# Tuning a minibinder against an archaeal tyrosine phosphatase domain

The target is a tyrosine specific protein phosphatases domain-containing protein from Candidatus Marsarchaeota group 2: MDVKAQFSRLLSIVSSANRFDWVVRGLAVGTDNVSAETLKSNGIDCVVSVGANLVEEYDVDKLFLNVEDGEPPSEEQSVKAVEWINRRISEGKSVFVHCHAGMGRSVTLAACYLIATGYTSDEALRLLRERHPQSSPTKTQLTFLRSFETKYRGLLNQAK

The starting design is a 69-residue minibinder: NSEEIDEAIREFRSLSDRFQLRELSMIRSWLVAKRREAGGEDRASYAVLIAVVDEQMAKVREQERRRAQ

The two are predicted to dock like this:
């Protein structure tokens, strides 16, 4: 058992949470500490802030969800947010979804969007962990995602 | 082995300015759990890493104090 390897893995996981990661076309996730320069250079047109505002303000179309750390968004918040995101991505825009640490709240909302496009909760979480290694939703957030899948999987396909 | 821990410390320090107290506390808690499970030289290695994280936490707390002034 290699202490250095385990510590390096931990640092990589925590370090990735301070970053900006593309999950699917038009959708990125990250922390509140991503610079306006990084957002601009990646063509981010819209921001969803989940429970925390960006440290460096970026003058773009914005949606704020009041969500406590470690909790999921409400069902109503989640449905409205995924529709808001979908409208903008359908217009060719790119949306950045973030919270404070980029580990739970933003990941949960990004997973809701993926489920609404047709992913199962397991598929959405697998993709998020692959593209955003910091992804670490709480048990409450995971339970919410399974419930959201049951009710809303494929929601965004019905509008086509 | 000692070189491996020195490399781990250098890696941490190269990234540590990006961590707030919350992230440092998460890292520390994970290291404490690993030390508890470890035996032999690994236990001592985790103890060294915990001390390095504690040093950084103290540095961040001092920086926050200065901002409040």

The binder's three helices meet the target's N-terminal helix, where Val3, Phe7, Leu10, Leu11 and Val14 form a hydrophobic stripe bordered by Lys4, Gln6, Ser8 and Ser15. All structures here are predicted, and the binding changes are computed from them rather than measured. Each mutant is built on, and compared with, the current lead, which is initially the starting design.

## Around the hydrophobic stripe

The first mutant has lysine in place of Phe12 in helix 1 and tyrosine in place of Phe19 in the following loop. Predicted affinity decreases. Binder Phe12 normally rests against target Phe7 and Leu11, and Phe19 covers target Leu11, Val14 and Ser15. The mutant cannot be placed reliably on the target. A charge on the hydrophobic stripe is a plausible cause, though neither substitution is tested alone.

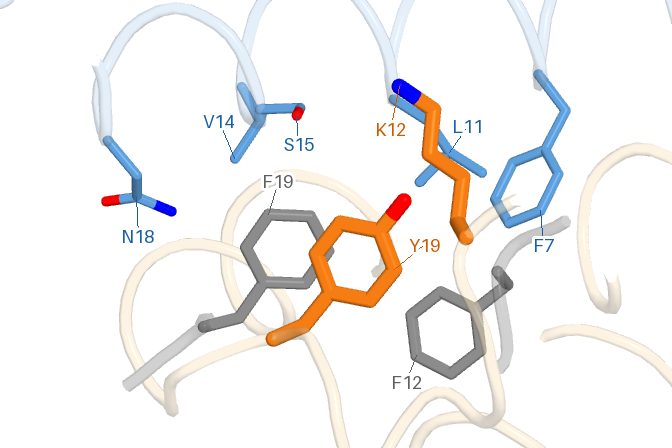
Lysine in place of Phe12 and tyrosine in place of Phe19, overlaid on the earlier pose, with old side chains gray, new ones orange, and target residues including Phe7, Leu11 and Val14 blue. Each close-up shows one of several predicted models, with close polar atoms joined by dashes; the text goes by what most predictions agree on, which may be fewer bonds.

With aspartate in place of Ser25 in helix 2, predicted binding is essentially unchanged. Neither side chain keeps a consistent contact with the target, which probably explains the indifference. Serine stays.

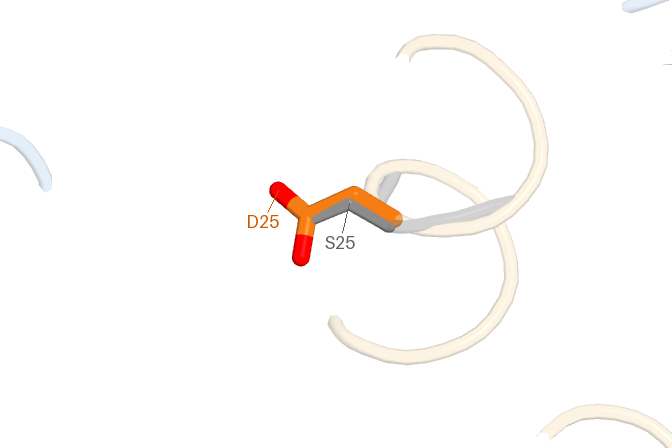
Aspartate in place of Ser25, with no target residue near enough to draw.

Next come phenylalanine in place of Leu15, tyrosine in place of Lys34 and histidine in place of Leu49, one in each helix. Predicted binding is reduced. In the current lead, Leu15 touches target Leu11, Lys34 hydrogen-bonds to target Gln6, and Leu49 meets target Phe7. No dependable arrangement emerges for the mutant, so crowding by the new rings, a lost hydrogen bond and added polarity are all possibilities.

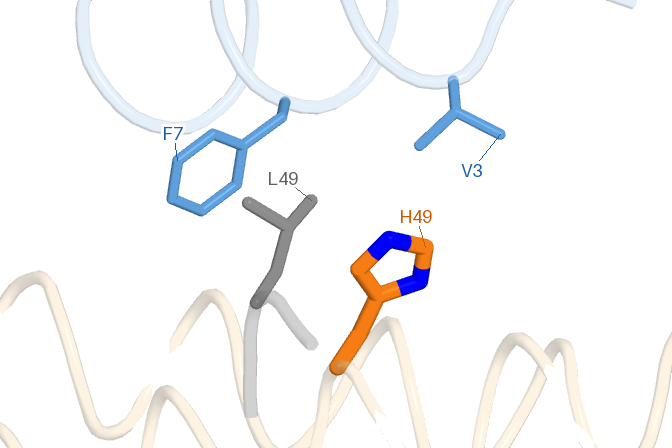
Histidine in place of Leu49, overlaid on the earlier pose beside target Val3 and Phe7.

Leucine in place of Glu11 in helix 1, with alanine in place of Glu23 in helix 2, lowers predicted affinity. Binder Glu11 hydrogen-bonds to target Ser8 and leans on target Leu11, while Glu23 lies against target Val14. The new contacts are uncertain, but leucine cannot supply that hydrogen bond and alanine has little reach.

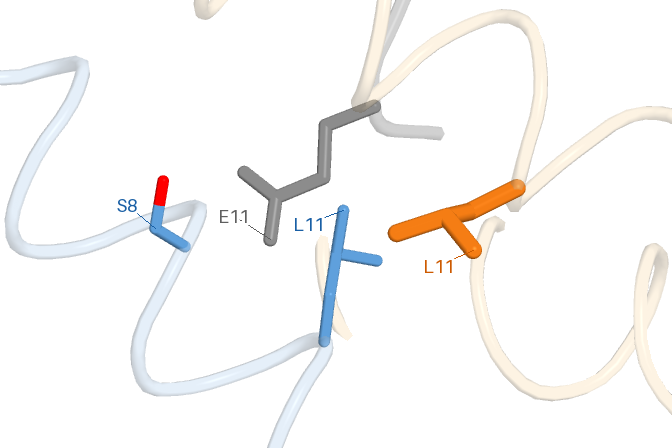
Leucine in place of Glu11, overlaid on the earlier pose near target Ser8 and Leu11.

Another mutant combines methionine in place of Glu7, leucine in place of Phe12 and serine in place of Asp42. Predicted affinity decreases. Originally, Glu7 in helix 1 meets target Lys4, Phe12 meets target Phe7 and Leu11, and Asp42 in helix 3 meets target Val3. The mutant has no convincing bound position. Leucine stays hydrophobic but may fill the space less well than a ring, and removing two acids could also matter.

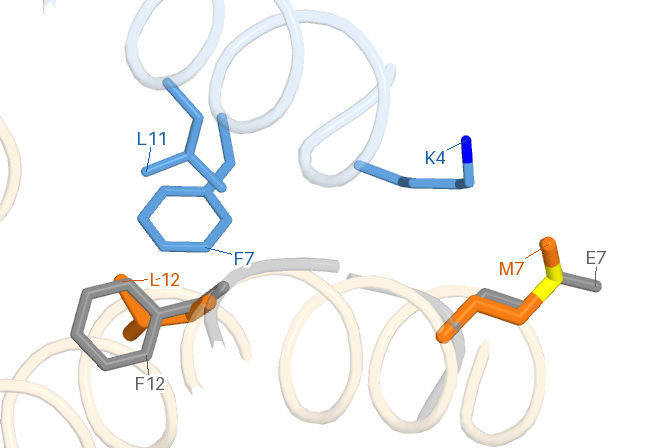
Leucine in place of Phe12 and methionine in place of Glu7, overlaid on the earlier pose with target Lys4, Phe7 and Leu11.

With arginine in place of Phe12, arginine in place of Leu31 and phenylalanine in place of Leu49, predicted binding is reduced. The original residues converge on target Phe7 from all three helices. The prediction does not settle on a complex, plausibly because long, charged side chains are costly to bury around that ring.

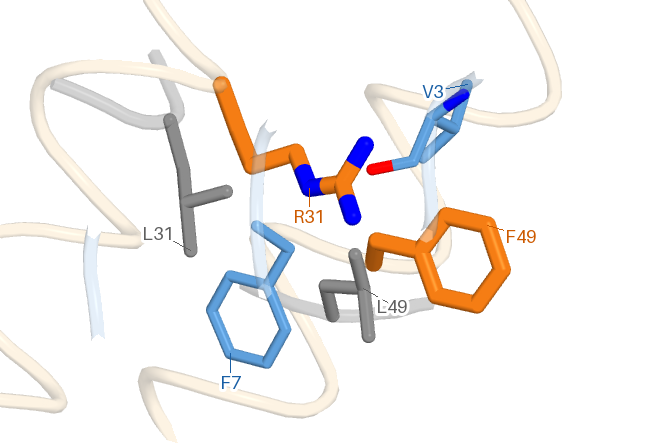
Phenylalanine in place of Leu49 and arginine in place of Leu31, overlaid on the earlier pose by target Val3 and Phe7.

Alanine in place of Glu7, glutamate in place of Arg18 and histidine in place of Leu49 together decrease predicted affinity. Binder Arg18, at the end of helix 1, only grazes target Ser15, whereas Glu7 and Leu49 sit against target Lys4 and Phe7. Placement is again unreliable. Both mutants with His49 lose ground, suggesting that target Phe7 prefers a nonpolar neighbour, but both carry other substitutions.

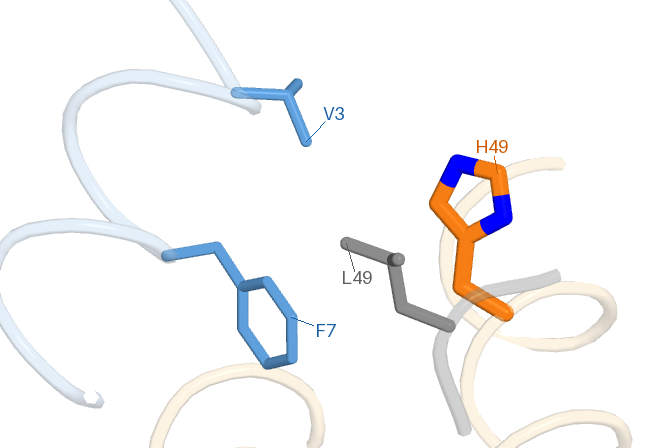
This mutant's histidine in place of Leu49, overlaid on the earlier pose with target Val3 and Phe7.

## Helices 2 and 3 and the target's loops

Asparagine in place of Ala33 in helix 2 comes with phenylalanine in place of Tyr46 in helix 3. Predicted binding is improved, and this becomes the current lead. Binder Asn33 reaches target Thr138, where alanine had no lasting contact, and Phe46 keeps tyrosine's contact with target Val3 without the hydroxyl. Elsewhere, binder Ser25 now meets target His100 and Met26 meets target Val14, although Arg22 approaches the similarly charged target Arg19. Broader engagement of helix 2 may explain the gain, which cannot be assigned to either substitution alone.

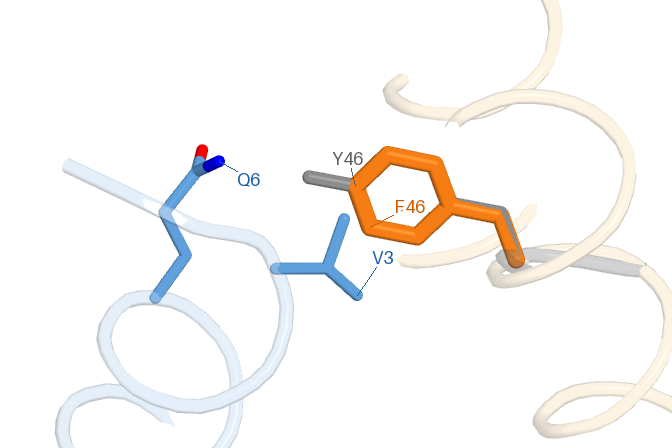
Phenylalanine in place of Tyr46, near target Val3 and Gln6.

With lysine in place of Glu7 and histidine in place of Asn33, predicted affinity decreases. Binder Lys7 still touches target Lys4, now pairing two positive side chains, and His33 gives up target Thr138. Binder Met26 gains target Thr31 and His100, but Ser25 leaves that histidine and Trp30 loses a hydrogen bond to target Ser136. Either the charge reversal or the altered loop contacts could be responsible.

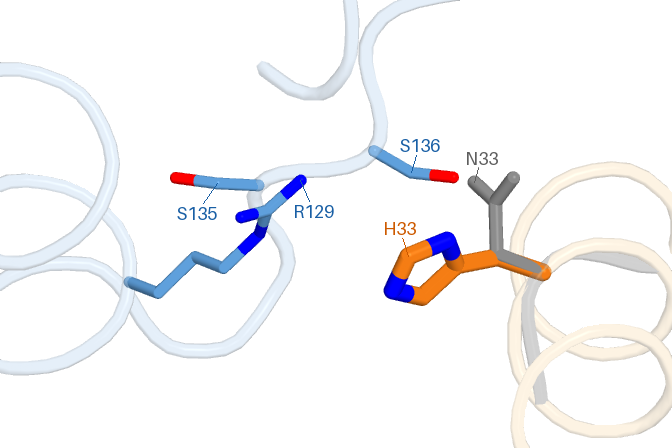
Histidine in place of binder Asn33, with target Arg129, Ser135 and Ser136.

Glutamate in place of Met26 and tyrosine in place of Phe46 reduce predicted binding. From helix 2, Met26 nestles among target Val14, Ala101 and Met103. In the mutant the binder shifts, leaving Glu26 against target His100 and Ala101, while Tyr46 still touches target Val3. That nonpolar patch probably suits methionine better than a carboxylate, although the restored hydroxyl may contribute.

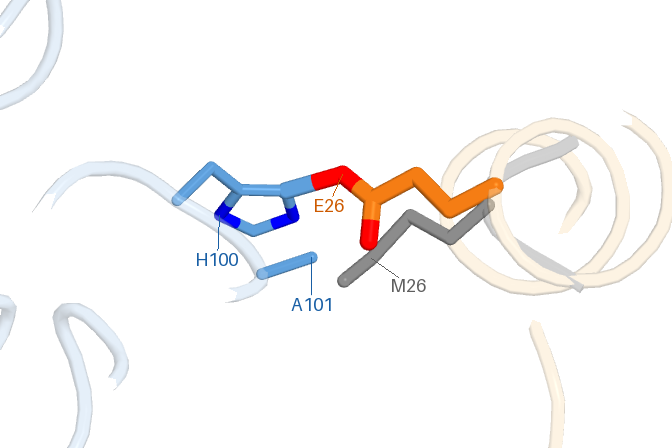
Glutamate in place of Met26, beside target His100 and Ala101.

For tryptophan in place of Arg22 with aspartate in place of Ser45, predicted affinity decreases sharply. Binder Arg22, early in helix 2, lies by target Arg19 and Asn33, and Ser45 in helix 3 touches target Val3. Although the like-charge pairing is removed, no trustworthy complex results. Tryptophan may be too bulky here, or aspartate may be poorly tolerated beside valine.

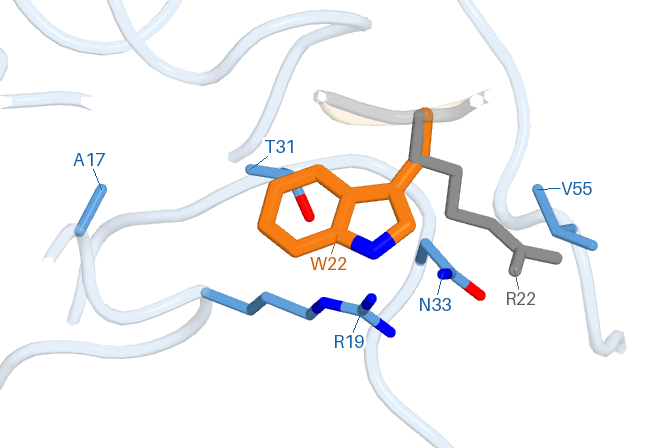
Tryptophan in place of Arg22, overlaid on the earlier pose near target Ala17, Arg19, Thr31 and Asn33.

## The binder's loop and the adjoining helices

The next mutant has alanine in place of Ser16, tryptophan in place of Phe19 and lysine in place of Glu23. Predicted affinity increases greatly, and all three enter the current lead. Position 16 in helix 1 has no regular target partner before or after. Binder Trp19 covers target Leu11 and Ser15 but gives up Val14, while Lys23 keeps glutamate's contact with that valine and adds a hydrogen bond to its backbone. Lysine can donate to a backbone carbonyl, which charged glutamate cannot.

Binder Arg22 also trades its closeness to target Arg19 for a salt bridge with target Asp32 and a hydrogen bond to target His100. The larger ring and the new polar contacts may all help, but their shares are not separable.

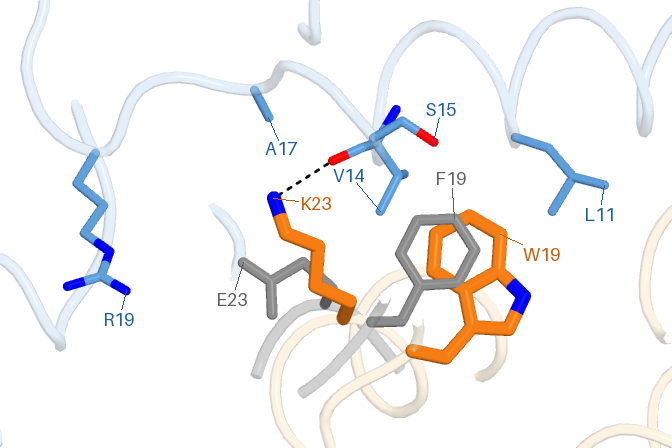
Tryptophan in place of Phe19 and lysine in place of Glu23, with target Leu11, Val14, Ser15, Ala17 and Arg19.

Isoleucine in place of Leu31, on its own, strongly reduces predicted binding. Both side chains touch target Phe7, and binder Ala8 even gains a contact with it, so the contacts do not explain the loss. Isoleucine branches closer to the backbone, which might disturb helix 2 or its packing.

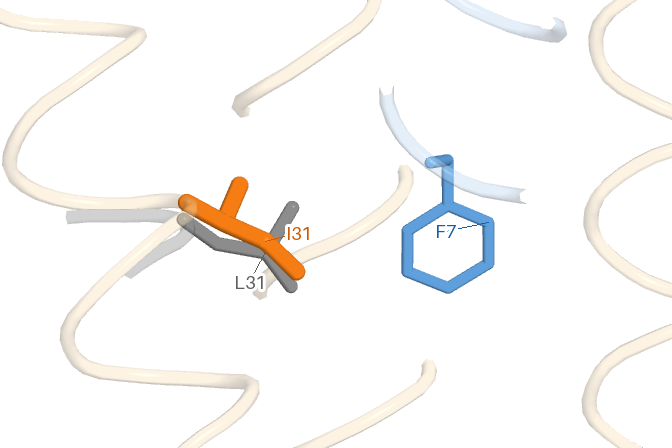
Isoleucine in place of Leu31, next to target Phe7.

Leucine in place of Trp19 brings a large decrease in predicted affinity. The smaller side chain no longer holds onto target Leu11 and Ser15, and binder Arg22 loses its hydrogen bond to target His100. This single substitution suggests that the loop needs a broad side chain to reach the target helix.

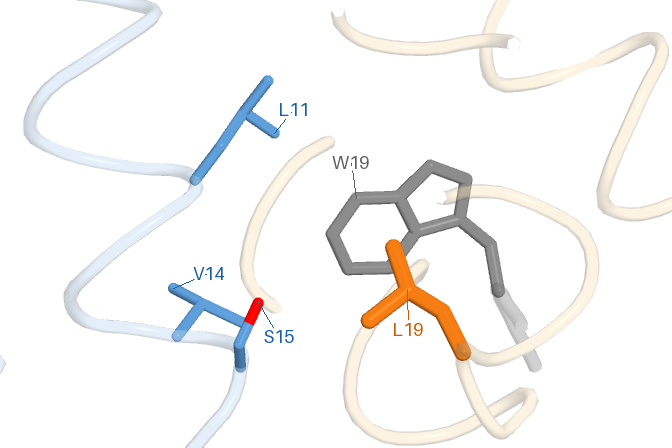
Leucine in place of Trp19, with target Leu11, Val14 and Ser15.

With tyrosine in place of Arg22, predicted binding is greatly improved, and the mutant becomes the current lead. Arginine's contacts with target Asp32, Asn33 and His100 disappear. Instead, Tyr22 hydrogen-bonds to the backbone of target Ala17 and lies against target Arg19. Binder Met26 exchanges target Ala101 for Ala17 and Gln134, while binder Lys23 and Ser25 lose hydrogen bonds to target Val14 and His100, respectively. A neutral ring with a hydroxyl seems to suit this spot beside an arginine well enough to outweigh a lost salt bridge.

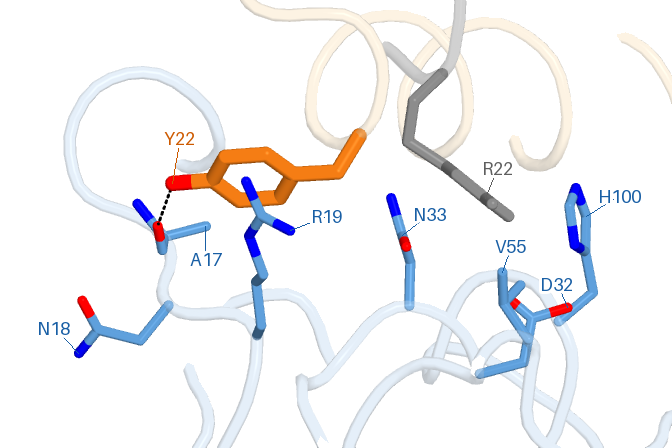
Tyrosine in place of Arg22, among target residues including Ala17, Arg19, Asp32 and His100.

Arginine in place of Tyr22, together with alanine in place of Asn33, decreases predicted affinity steeply. Binder Arg22 touches target Arg19 and Asn33, but lacks the bond to target Ala17 and brings like charges together again. Binder Ala33 only brushes target Gly70 and Thr138, and Trp30 loses target Phe7. This agrees with the preference for tyrosine at 22, though shortening residue 33 may add to the cost.

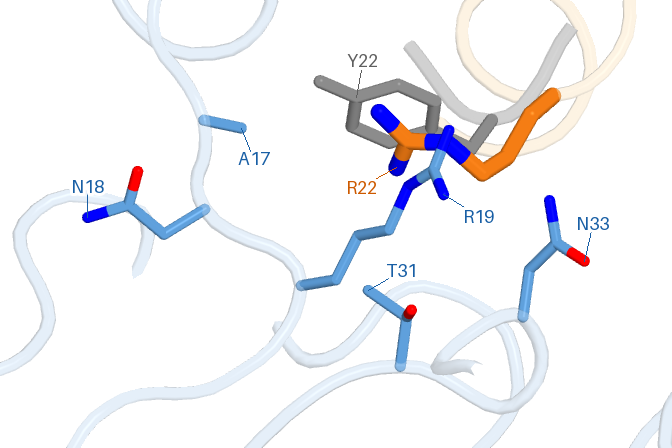
Arginine in place of Tyr22, near target Ala17, Asn18, Arg19 and Asn33.

## The whole interface

The best design overall carries Ala16, Trp19, Tyr22, Lys23, Asn33 and Phe46, and its predicted binding is greatly improved over the start, with a confidently modelled interface.

Its sequence is: NSEEIDEAIREFRSLADRWQLYKLSMIRSWLVNKRREAGGEDRASFAVLIAVVDEQMAKVREQERRRAQ

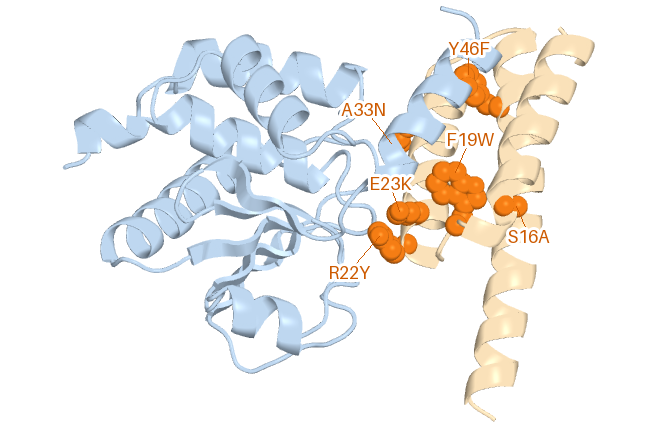
The final complex, with the target pale blue, the binder pale orange and side chains that differ from the start as orange spheres.

The predictions favor a nonpolar surface over the target's N-terminal helix. Binder Ala8, Phe12, Ile27, Trp30, Leu31 and Leu49 surround target Phe7, while Ile5 and Phe46 cover target Val3. At the rim, binder Glu11 bonds with target Lys4 and Ser8, and Lys23 with the backbone of target Ser15. Helix 2 extends the interface onto the loops, with Met26 against target Ala17, Met103 and Gln134, and binder Asn33 and Glu37 at target Thr138.

The clearest predicted preferences come from single substitutions: a large aromatic such as tryptophan over leucine at 19, tyrosine over arginine at 22, and leucine over isoleucine at 31. More tentatively, the combined mutants argue against charges at 12, 26, 31 and 45, histidine at 33 or 49, tryptophan at 22, and removing the hydrogen-bonding side chain at 11.